Scientist: The target is a DUF4440 domain-containing protein from Acidobacteriota, and the binder is a 64-residue minibinder.

Target sequence: MAAAEQVIQGILQQIETAWNRYDSVSLAAAFAEDANFIQIFGGQLDGRAAIEAAHRHIFETIYRGSHASFVLRSIRFLRPDVAVVFARAHVKFKEGNEAREIETRPTLIVVKEQDKWQIVAFQNTKISEVPAAAQAAARLAT

Starting design: MRRPMTPRERRLYRRYERFLRRNAAIRDSGDKFALYRAARKQFTFEELLQIFFLEVEHFGDAAR

Backbone model:
Amino acid sequence: MAAAEQVIQGILQQIETAWNRYDSVSLAAAFAEDANFIQIFGGQLDGRAAIEAAHRHIFETIYRGSHASFVLRSIRFLRPDVAVVFARAHVKFKEGNEAREIETRPTLIVVKEQDKWQIVAFQNTKISEVPAAAQAAARLAT
Amino acid sequence: MRRPMTPRERRLYRRYERFLRRNAAIRDSGDKFALYRAARKQFTFEELLQIFFLEVEHFGDAAR
């Protein structure tokens, strides 16, 4: 269990390092060949090759020059070789001259096969602010 | 087998195809960041992230 937790934490470090080098191949290598990936707005990719290609594209465009961190929050072993991993991620980037940040809570399913842990499913959730209308209503309440 | 696009996804992607035709010079230059900046004038961040994933999922790694 302790060794498996270290390997799984290393998977998050691999993803973070790959992101910050804009290395889509190294990022996708953390995933199983048939892995499924769901991004923060619900778009889905099926397979390591699709995950690699999409990340290559966004590193050249929407996330060009971005910086990401991935922090392990907890691991729940369902079986000795199957784990649910909860993380927190931050992506900082610029759009024009404006600094922007997206904060997320990804959930990963990781599976050990032939002594190798890989991500088989990645589901991301965007942390959202309270809607502006609700905030405005609260401020106007006298 | 890949899942089909929903009607909403197909409508979004058709808008992107029209954008690409209108901006063929930028697309053909190979400057992907310039194309992205031009697209951001009429597509939101959310729409473009969705579009890029749709391209890869339904048309392979030749996303353009």

How does the binder sit?

Colleague: The structures, like every gain, loss or neutral effect, are computed estimates rather than measurements. The binder's third helix lies across target helices, strands and loops. Its Phe45 nestles among target Phe41, Ile62, Tyr63, Phe93 and Ile102, while Leu49, Phe52, Phe53 and Val56 continue a hydrophobic stripe. From the second helix, Lys32 and Arg40 form salt bridges with target Glu60 and Glu95, respectively.

Scientist: Does editing the binder with Phe45→Val, Gln50→His, Phe53→Met and Asp61→His weaken the interaction?

Colleague: Yes, it is predicted to weaken, and no reliable pose emerges. Both replaced phenylalanines make broad contacts, so their loss is a plausible cause, though no edit is isolated.

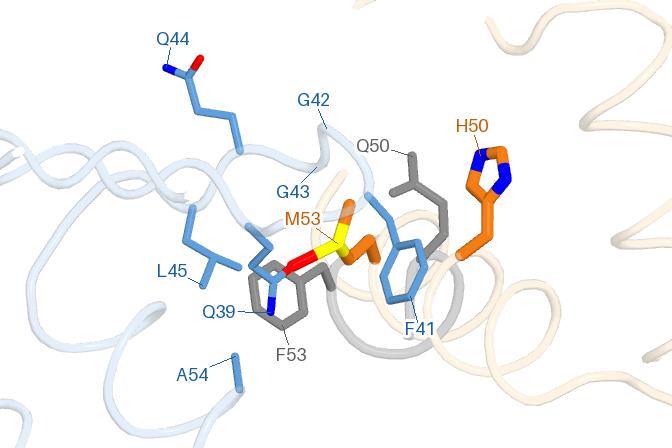
Binder Phe53→Met and Gln50→His, with old side chains gray, new ones orange and target residues, including Gln39, Phe41 and Leu45, blue. Here and below, any dashes link polar atoms that lie close in one sampled model; the description keeps to bonds found in a majority of the models.

Scientist: How would you characterise Phe45→Ala alone?

Colleague: Impaired binding, by prediction. Alanine only grazes target Ile62, Phe93 and Glu95. A methyl group presumably leaves empty much of the pocket that the ring fills.

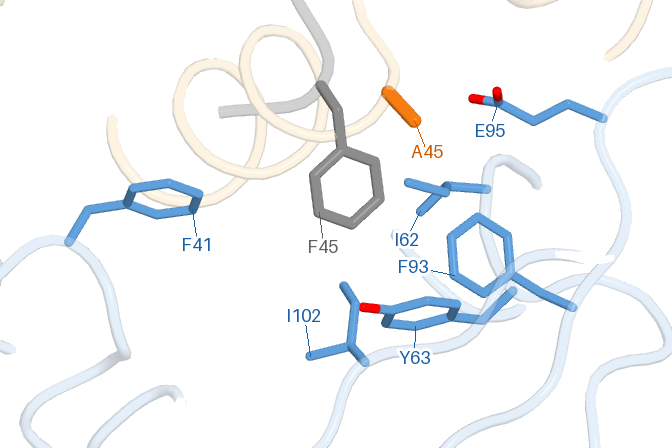
Binder Phe45→Ala with target Phe41, Ile62, Tyr63 and Phe93.

Scientist: With Glu57→His and Asp61→Val, would the binder hold on more firmly?

Colleague: No, less firmly in the prediction. Binder Glu57 lies against target Leu45 and hydrogen-bonds to the backbone of target Asp46. Histidine loses both contacts, which may outweigh relief from the neighbouring negative charge. Binder position 61 remains peripheral.

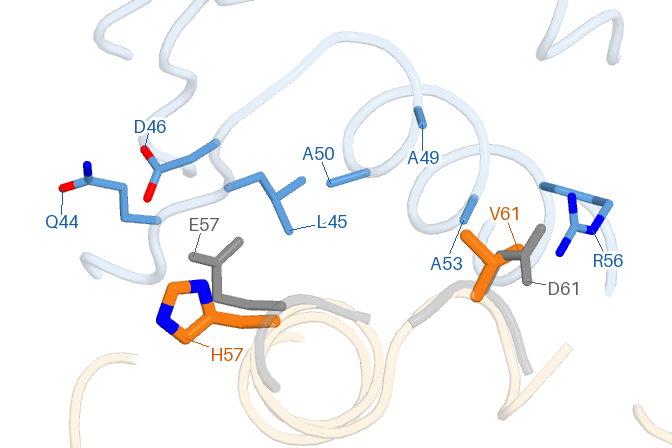
Binder Glu57→His and Asp61→Val with target Leu45, Asp46 and Arg56.

Scientist: Is binding lower or higher after Phe45→Thr, Leu49→Val, Phe53→Leu and Glu57→Lys?

Colleague: Predicted binding is lower, and the mutant cannot be placed with confidence. Three side chains covering the surface around target Gln39 and Phe41 shrink together, probably eroding the hydrophobic fit.

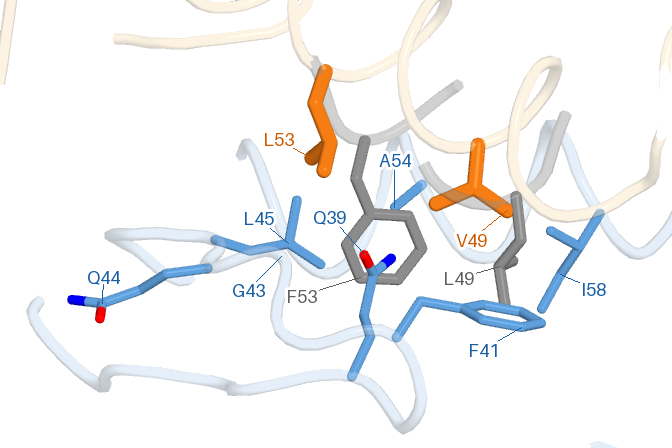
Binder Phe53→Leu and Leu49→Val with target Gln39, Phe41 and Leu45.

Scientist: Would a mutant with Lys32→Arg, Tyr36→Phe, Glu46→Ala and Phe53→Val bind better or worse than the running best?

Colleague: Worse, as modelled. Arginine keeps the bridge to target Glu60, but binder Phe36 cannot hydrogen-bond to target Glu95, and valine falls short of target Phe37 and Ala54. The blame cannot be divided among the edits.

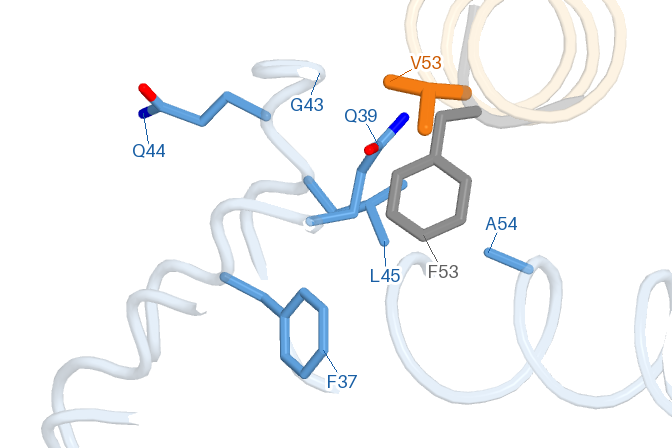
Binder Phe53→Val with target Phe37, Gln39, Leu45 and Ala54.

Scientist: Is Leu49→Trp an improvement over the running best?

Colleague: No, it is predicted to be on par. Tryptophan reaches target Ile58, Ile62 and Tyr63, but the pose shifts and binder Phe53 leaves target Phe37 and Ala54. Gains and losses seem to cancel, and the edit is not kept.

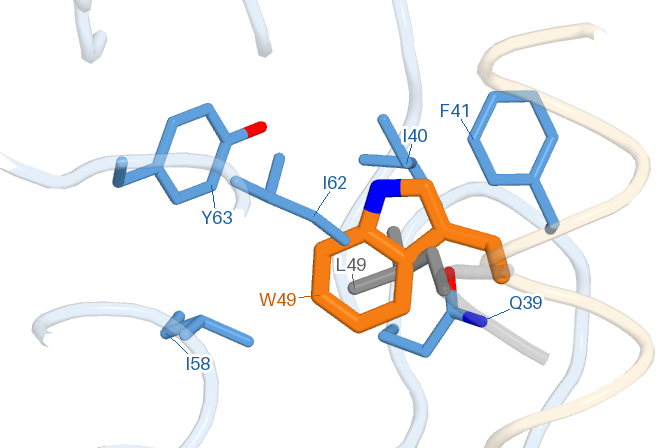
Binder Leu49→Trp with target Phe41, Ile58, Ile62 and Tyr63.

Scientist: Do Phe33→Met, Gln50→Asn, Phe53→Met and Asp61→Asn weaken the interaction?

Colleague: No, the computed interaction is essentially unaffected. The methionines give up target Arg64 and Phe37, while binder Asn50 hydrogen-bonds to target Gln39 and the Gly43 backbone, perhaps compensating. The starting design remains the running best.

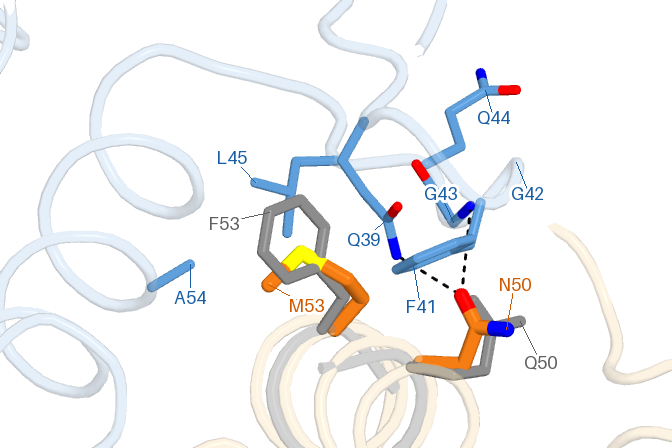
Binder Phe53→Met and Gln50→Asn with target Gln39, Gly43 and Leu45.

Scientist: What is the outcome of Phe33→Asn, Phe45→Leu, Phe53→Met and Asp61→Leu?

Colleague: Severely impaired binding is predicted, with no dependable pose. Binder Met53 also occurs in the neutral mutant just discussed, so suspicion falls more on the other edits, especially removal of the rings facing target Thr61 and Tyr63.

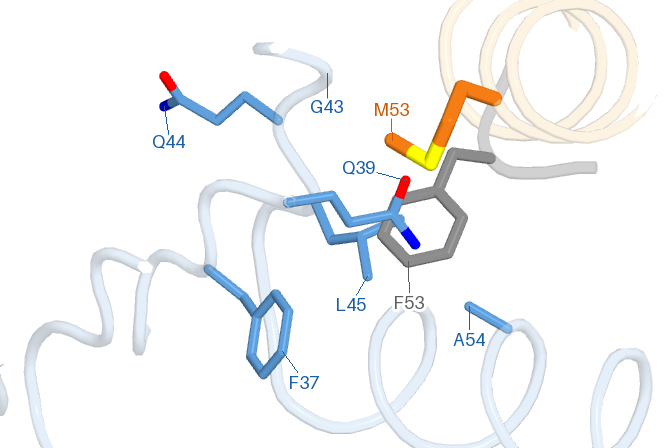
Binder Phe53→Met with target Phe37, Gln39 and Leu45.

Scientist: Would Phe33→Leu with Glu46→Ile give a firmer hold?

Colleague: No, the expected hold is far weaker. The original phenylalanine rests on target Thr61 and Arg64, and the glutamate on target Phe41. Without a trustworthy new pose, the contacts cannot show which edit matters.

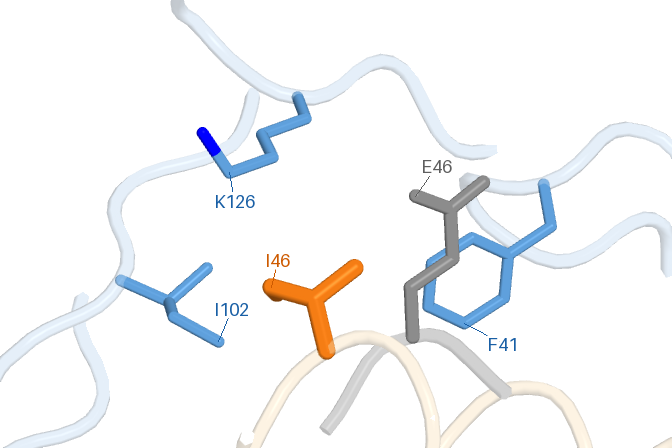
Binder Glu46→Ile with target Phe41, Ile102 and Lys126.

Scientist: Is binding lower or higher after Phe45→His?

Colleague: Higher, by prediction, and this becomes the running best. Histidine keeps most of the pocket contacts and adds a hydrogen bond to target Tyr63, suggesting that a polar ring suits the site. Binder Glu46 and Asp61 gain salt bridges to target Lys126 and Arg56, although binder Tyr36 and Arg40 lose their polar links to target Glu95.

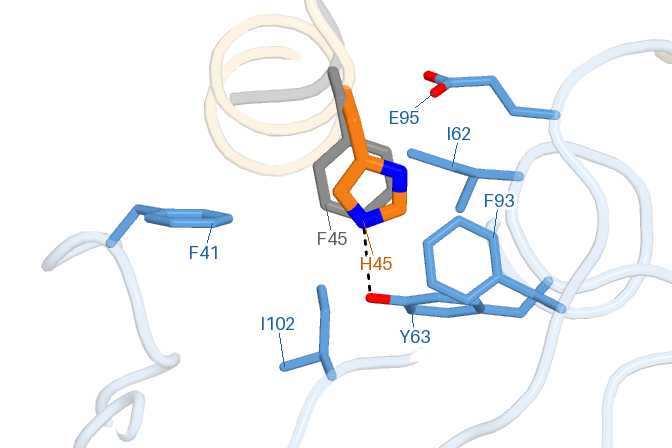
Binder Phe45→His with target Ile62, Tyr63 and Phe93.

Scientist: Would Lys32→Leu bind better or worse than that running best?

Colleague: Far worse, as computed. Leucine still touches target Glu60 but cannot pair with its charge. Since this edit stands alone, the lost salt bridge is the likely cause.

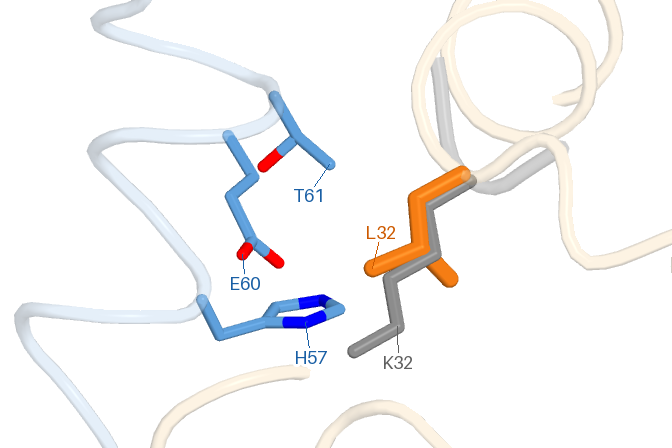
Binder Lys32→Leu with target His57, Glu60 and Thr61.

Scientist: Are Arg3→Asn, Glu46→Ile, Phe52→Arg and Phe53→Leu together an improvement?

Colleague: No, they are a large predicted step backward, leaving the pose uncertain. Isoleucine cannot bridge to target Lys126, and arginine puts a charge where a ring covers target His57, Ile58 and Ile62. Either could hurt, as could shrinking binder Phe53.

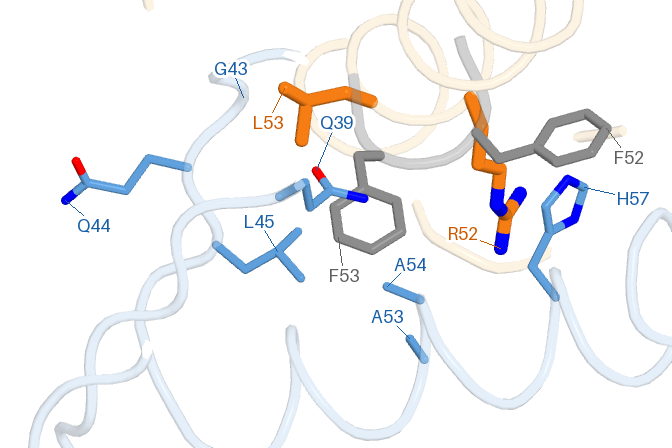
Binder Phe53→Leu and Phe52→Arg with target Gln39, Leu45 and His57.

Scientist: Do Tyr36→Phe, Thr44→Ser, Glu55→Arg and His58→Phe weaken the interaction?

Colleague: No, the modelled interaction tightens, and all four are carried forward. Their own contacts explain little: binder Phe36 still meets target Thr61 and Ile62, and the others make marginal contact at most. The benefit may be indirect, since the backbone of binder His45 now hydrogen-bonds to target Glu95.

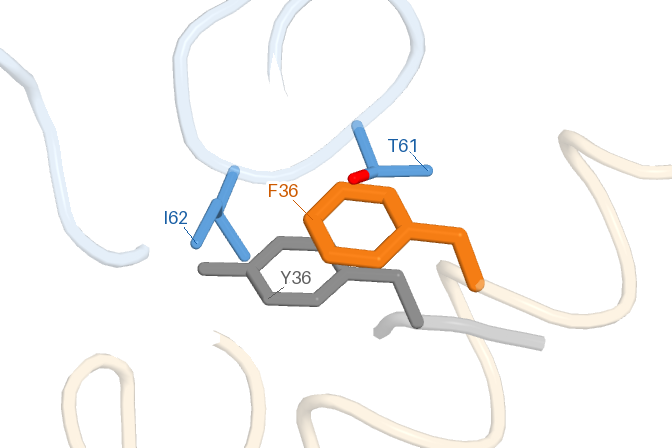
Binder Tyr36→Phe with target Thr61 and Ile62.

Scientist: How would you describe binding with Phe36→Asn and Val56→Leu?

Colleague: Greatly impaired, in the prediction. Asparagine lets go of target Thr61 and Ile62. Leucine keeps target Leu45 but loses Ala50, Ala53 and Ala54, a patch that may fit compact valine better. Either edit could be responsible.

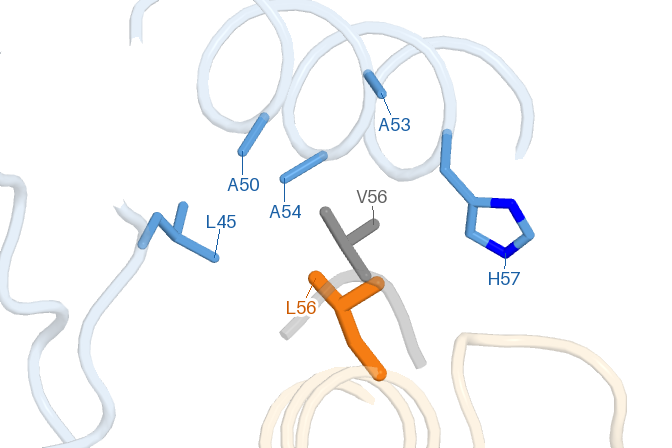
Binder Val56→Leu with target Leu45, Ala50, Ala53 and Ala54.

Scientist: Would the binder grip more firmly with Phe33→Ser and His45→Leu?

Colleague: No, a much looser grip is predicted, without a convincing pose. Binder Phe33 only brushes the target in the running best, so the likelier problem is leucine, which lacks both the ring and the means to hydrogen-bond to target Tyr63.

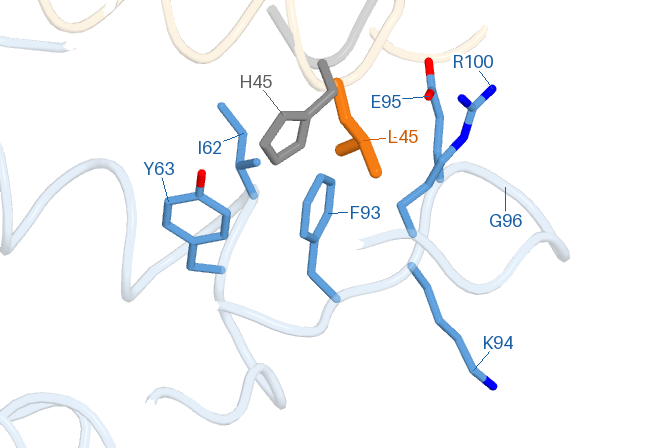
Binder His45→Leu with target Ile62, Tyr63, Phe93 and Glu95.

Scientist: Does binding go up or down after His45→Phe and Asp61→Glu?

Colleague: Computed binding goes far down. Phenylalanine occupies the pocket but loses the hydrogen bonds to target Tyr63 and Glu95. Glutamate, despite matching aspartate's charge, loses the links to target Ala53, Arg56 and His57. Both losses may contribute.

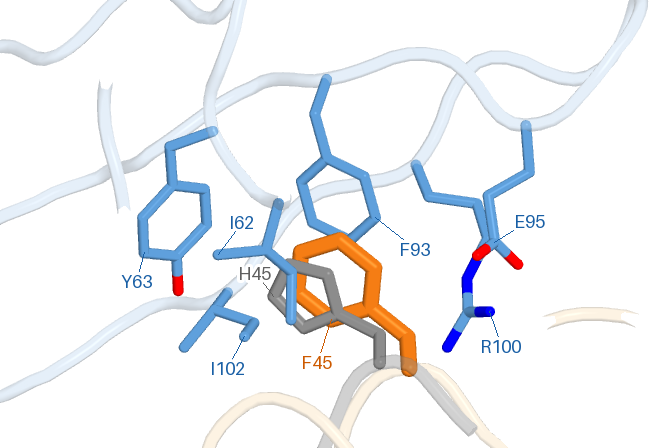
Binder His45→Phe with target Ile62, Tyr63, Phe93 and Glu95.

Scientist: Would Phe36→Leu with Arg37→Ala bind better or worse than the running best?

Colleague: Better, by prediction, and both edits are kept. Leucine retains target Thr61 but not Ile62, and binder position 37 has no lasting contact before or after. The gain may come from neighbours settling, as binder Phe33, Arg40 and Leu49 pick up target Arg64, Ile62 and Tyr63, respectively.

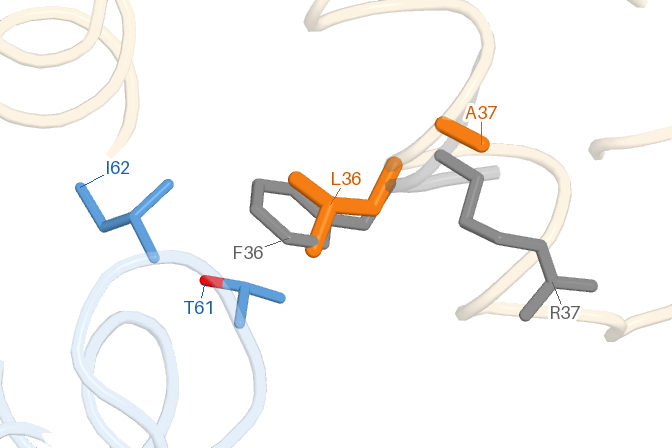
Binder Phe36→Leu and Arg37→Ala with target Thr61 and Ile62.

Scientist: Is the mutant with Phe33→Gly and His45→Pro an improvement?

Colleague: No, it is a major setback in predicted binding. Glycine abandons target Arg64, and proline loses target Ile62 and Tyr63 along with histidine's hydrogen bonds. Both substitutions can also destabilise helices.

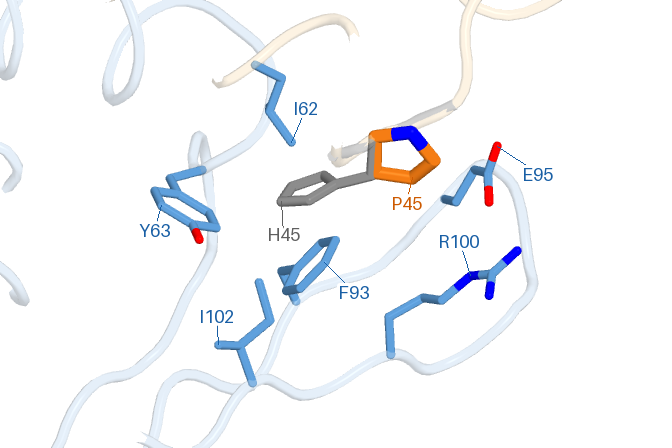
Binder His45→Pro with target Ile62, Tyr63, Phe93 and Glu95.

Scientist: Do Phe33→Arg, Arg40→Gln, His45→Phe and Gln50→Leu weaken the interaction?

Colleague: Yes, the predicted interaction weakens sharply. Binder Arg33 sits near the like charge of target Arg64, glutamine loses target Ile62, and leucine only skims target Phe41. Phenylalanine keeps the backbone bond to target Glu95 but not the bond to target Tyr63, again hinting that the latter matters.

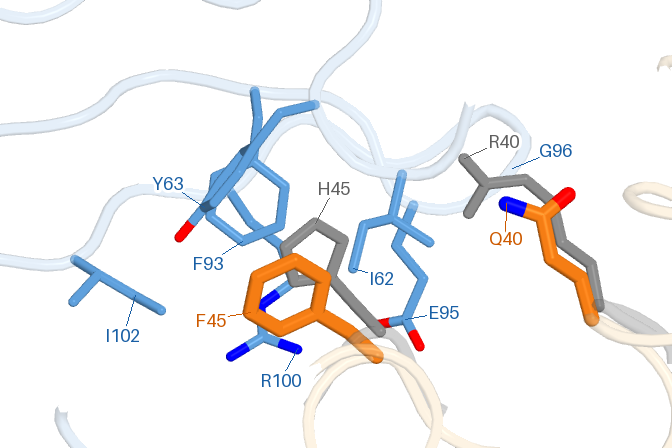
Binder His45→Phe and Arg40→Gln with target Ile62, Tyr63, Glu95 and Gly96.

Scientist: Which design is best overall?

Colleague: The one that differs from the start by Tyr36→Leu, Arg37→Ala, Thr44→Ser, Phe45→His, Glu55→Arg and His58→Phe. Its predicted binding is far better, and its interface is modelled with confidence.

Final design: MRRPMTPRERRLYRRYERFLRRNAAIRDSGDKFALLAAARKQFSHEELLQIFFLRVEFFGDAAR

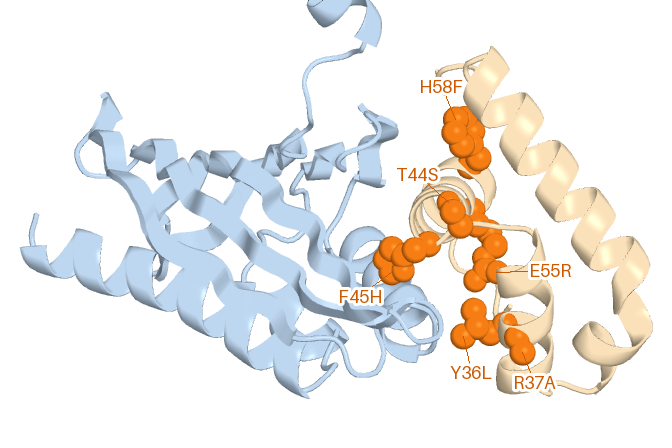
The whole final complex, with the target pale blue, the binder pale orange and side chains that differ from the start as orange spheres.

Scientist: What does this target want from a binder?

Colleague: The predictions favor a hydrophobic helix face with well-placed polar partners around it. Single edits give the clearest evidence: histidine at binder position 45, which fills a pocket while hydrogen-bonding to target Tyr63, and a positive charge at binder position 32, opposite target Glu60.

Along the binder's third helix, the favored design keeps leucine at 49, aromatic rings at 52 and 53, and compact valine at 56, together covering target Phe41, Leu45, Ala54, Ile58 and Ile62. Binder Glu46 pairs with target Arg100 and Lys126, binder Asp61 with target Arg56, and binder Glu57 with the target's backbone. On the second helix, nonpolar Phe33 and Leu36 rest against target Arg64 and Thr61. These preferences come mostly from combined edits, so they are less certain.

The predictions argue against small or purely nonpolar replacements for binder His45 and against removing the charge of binder Lys32. More tentatively, they discourage shrinking several hydrophobic side chains together, charging that face, or swapping the interface acids for nonpolar residues. Extra bulk, such as tryptophan at binder position 49, brings no expected gain when it displaces contacts nearby.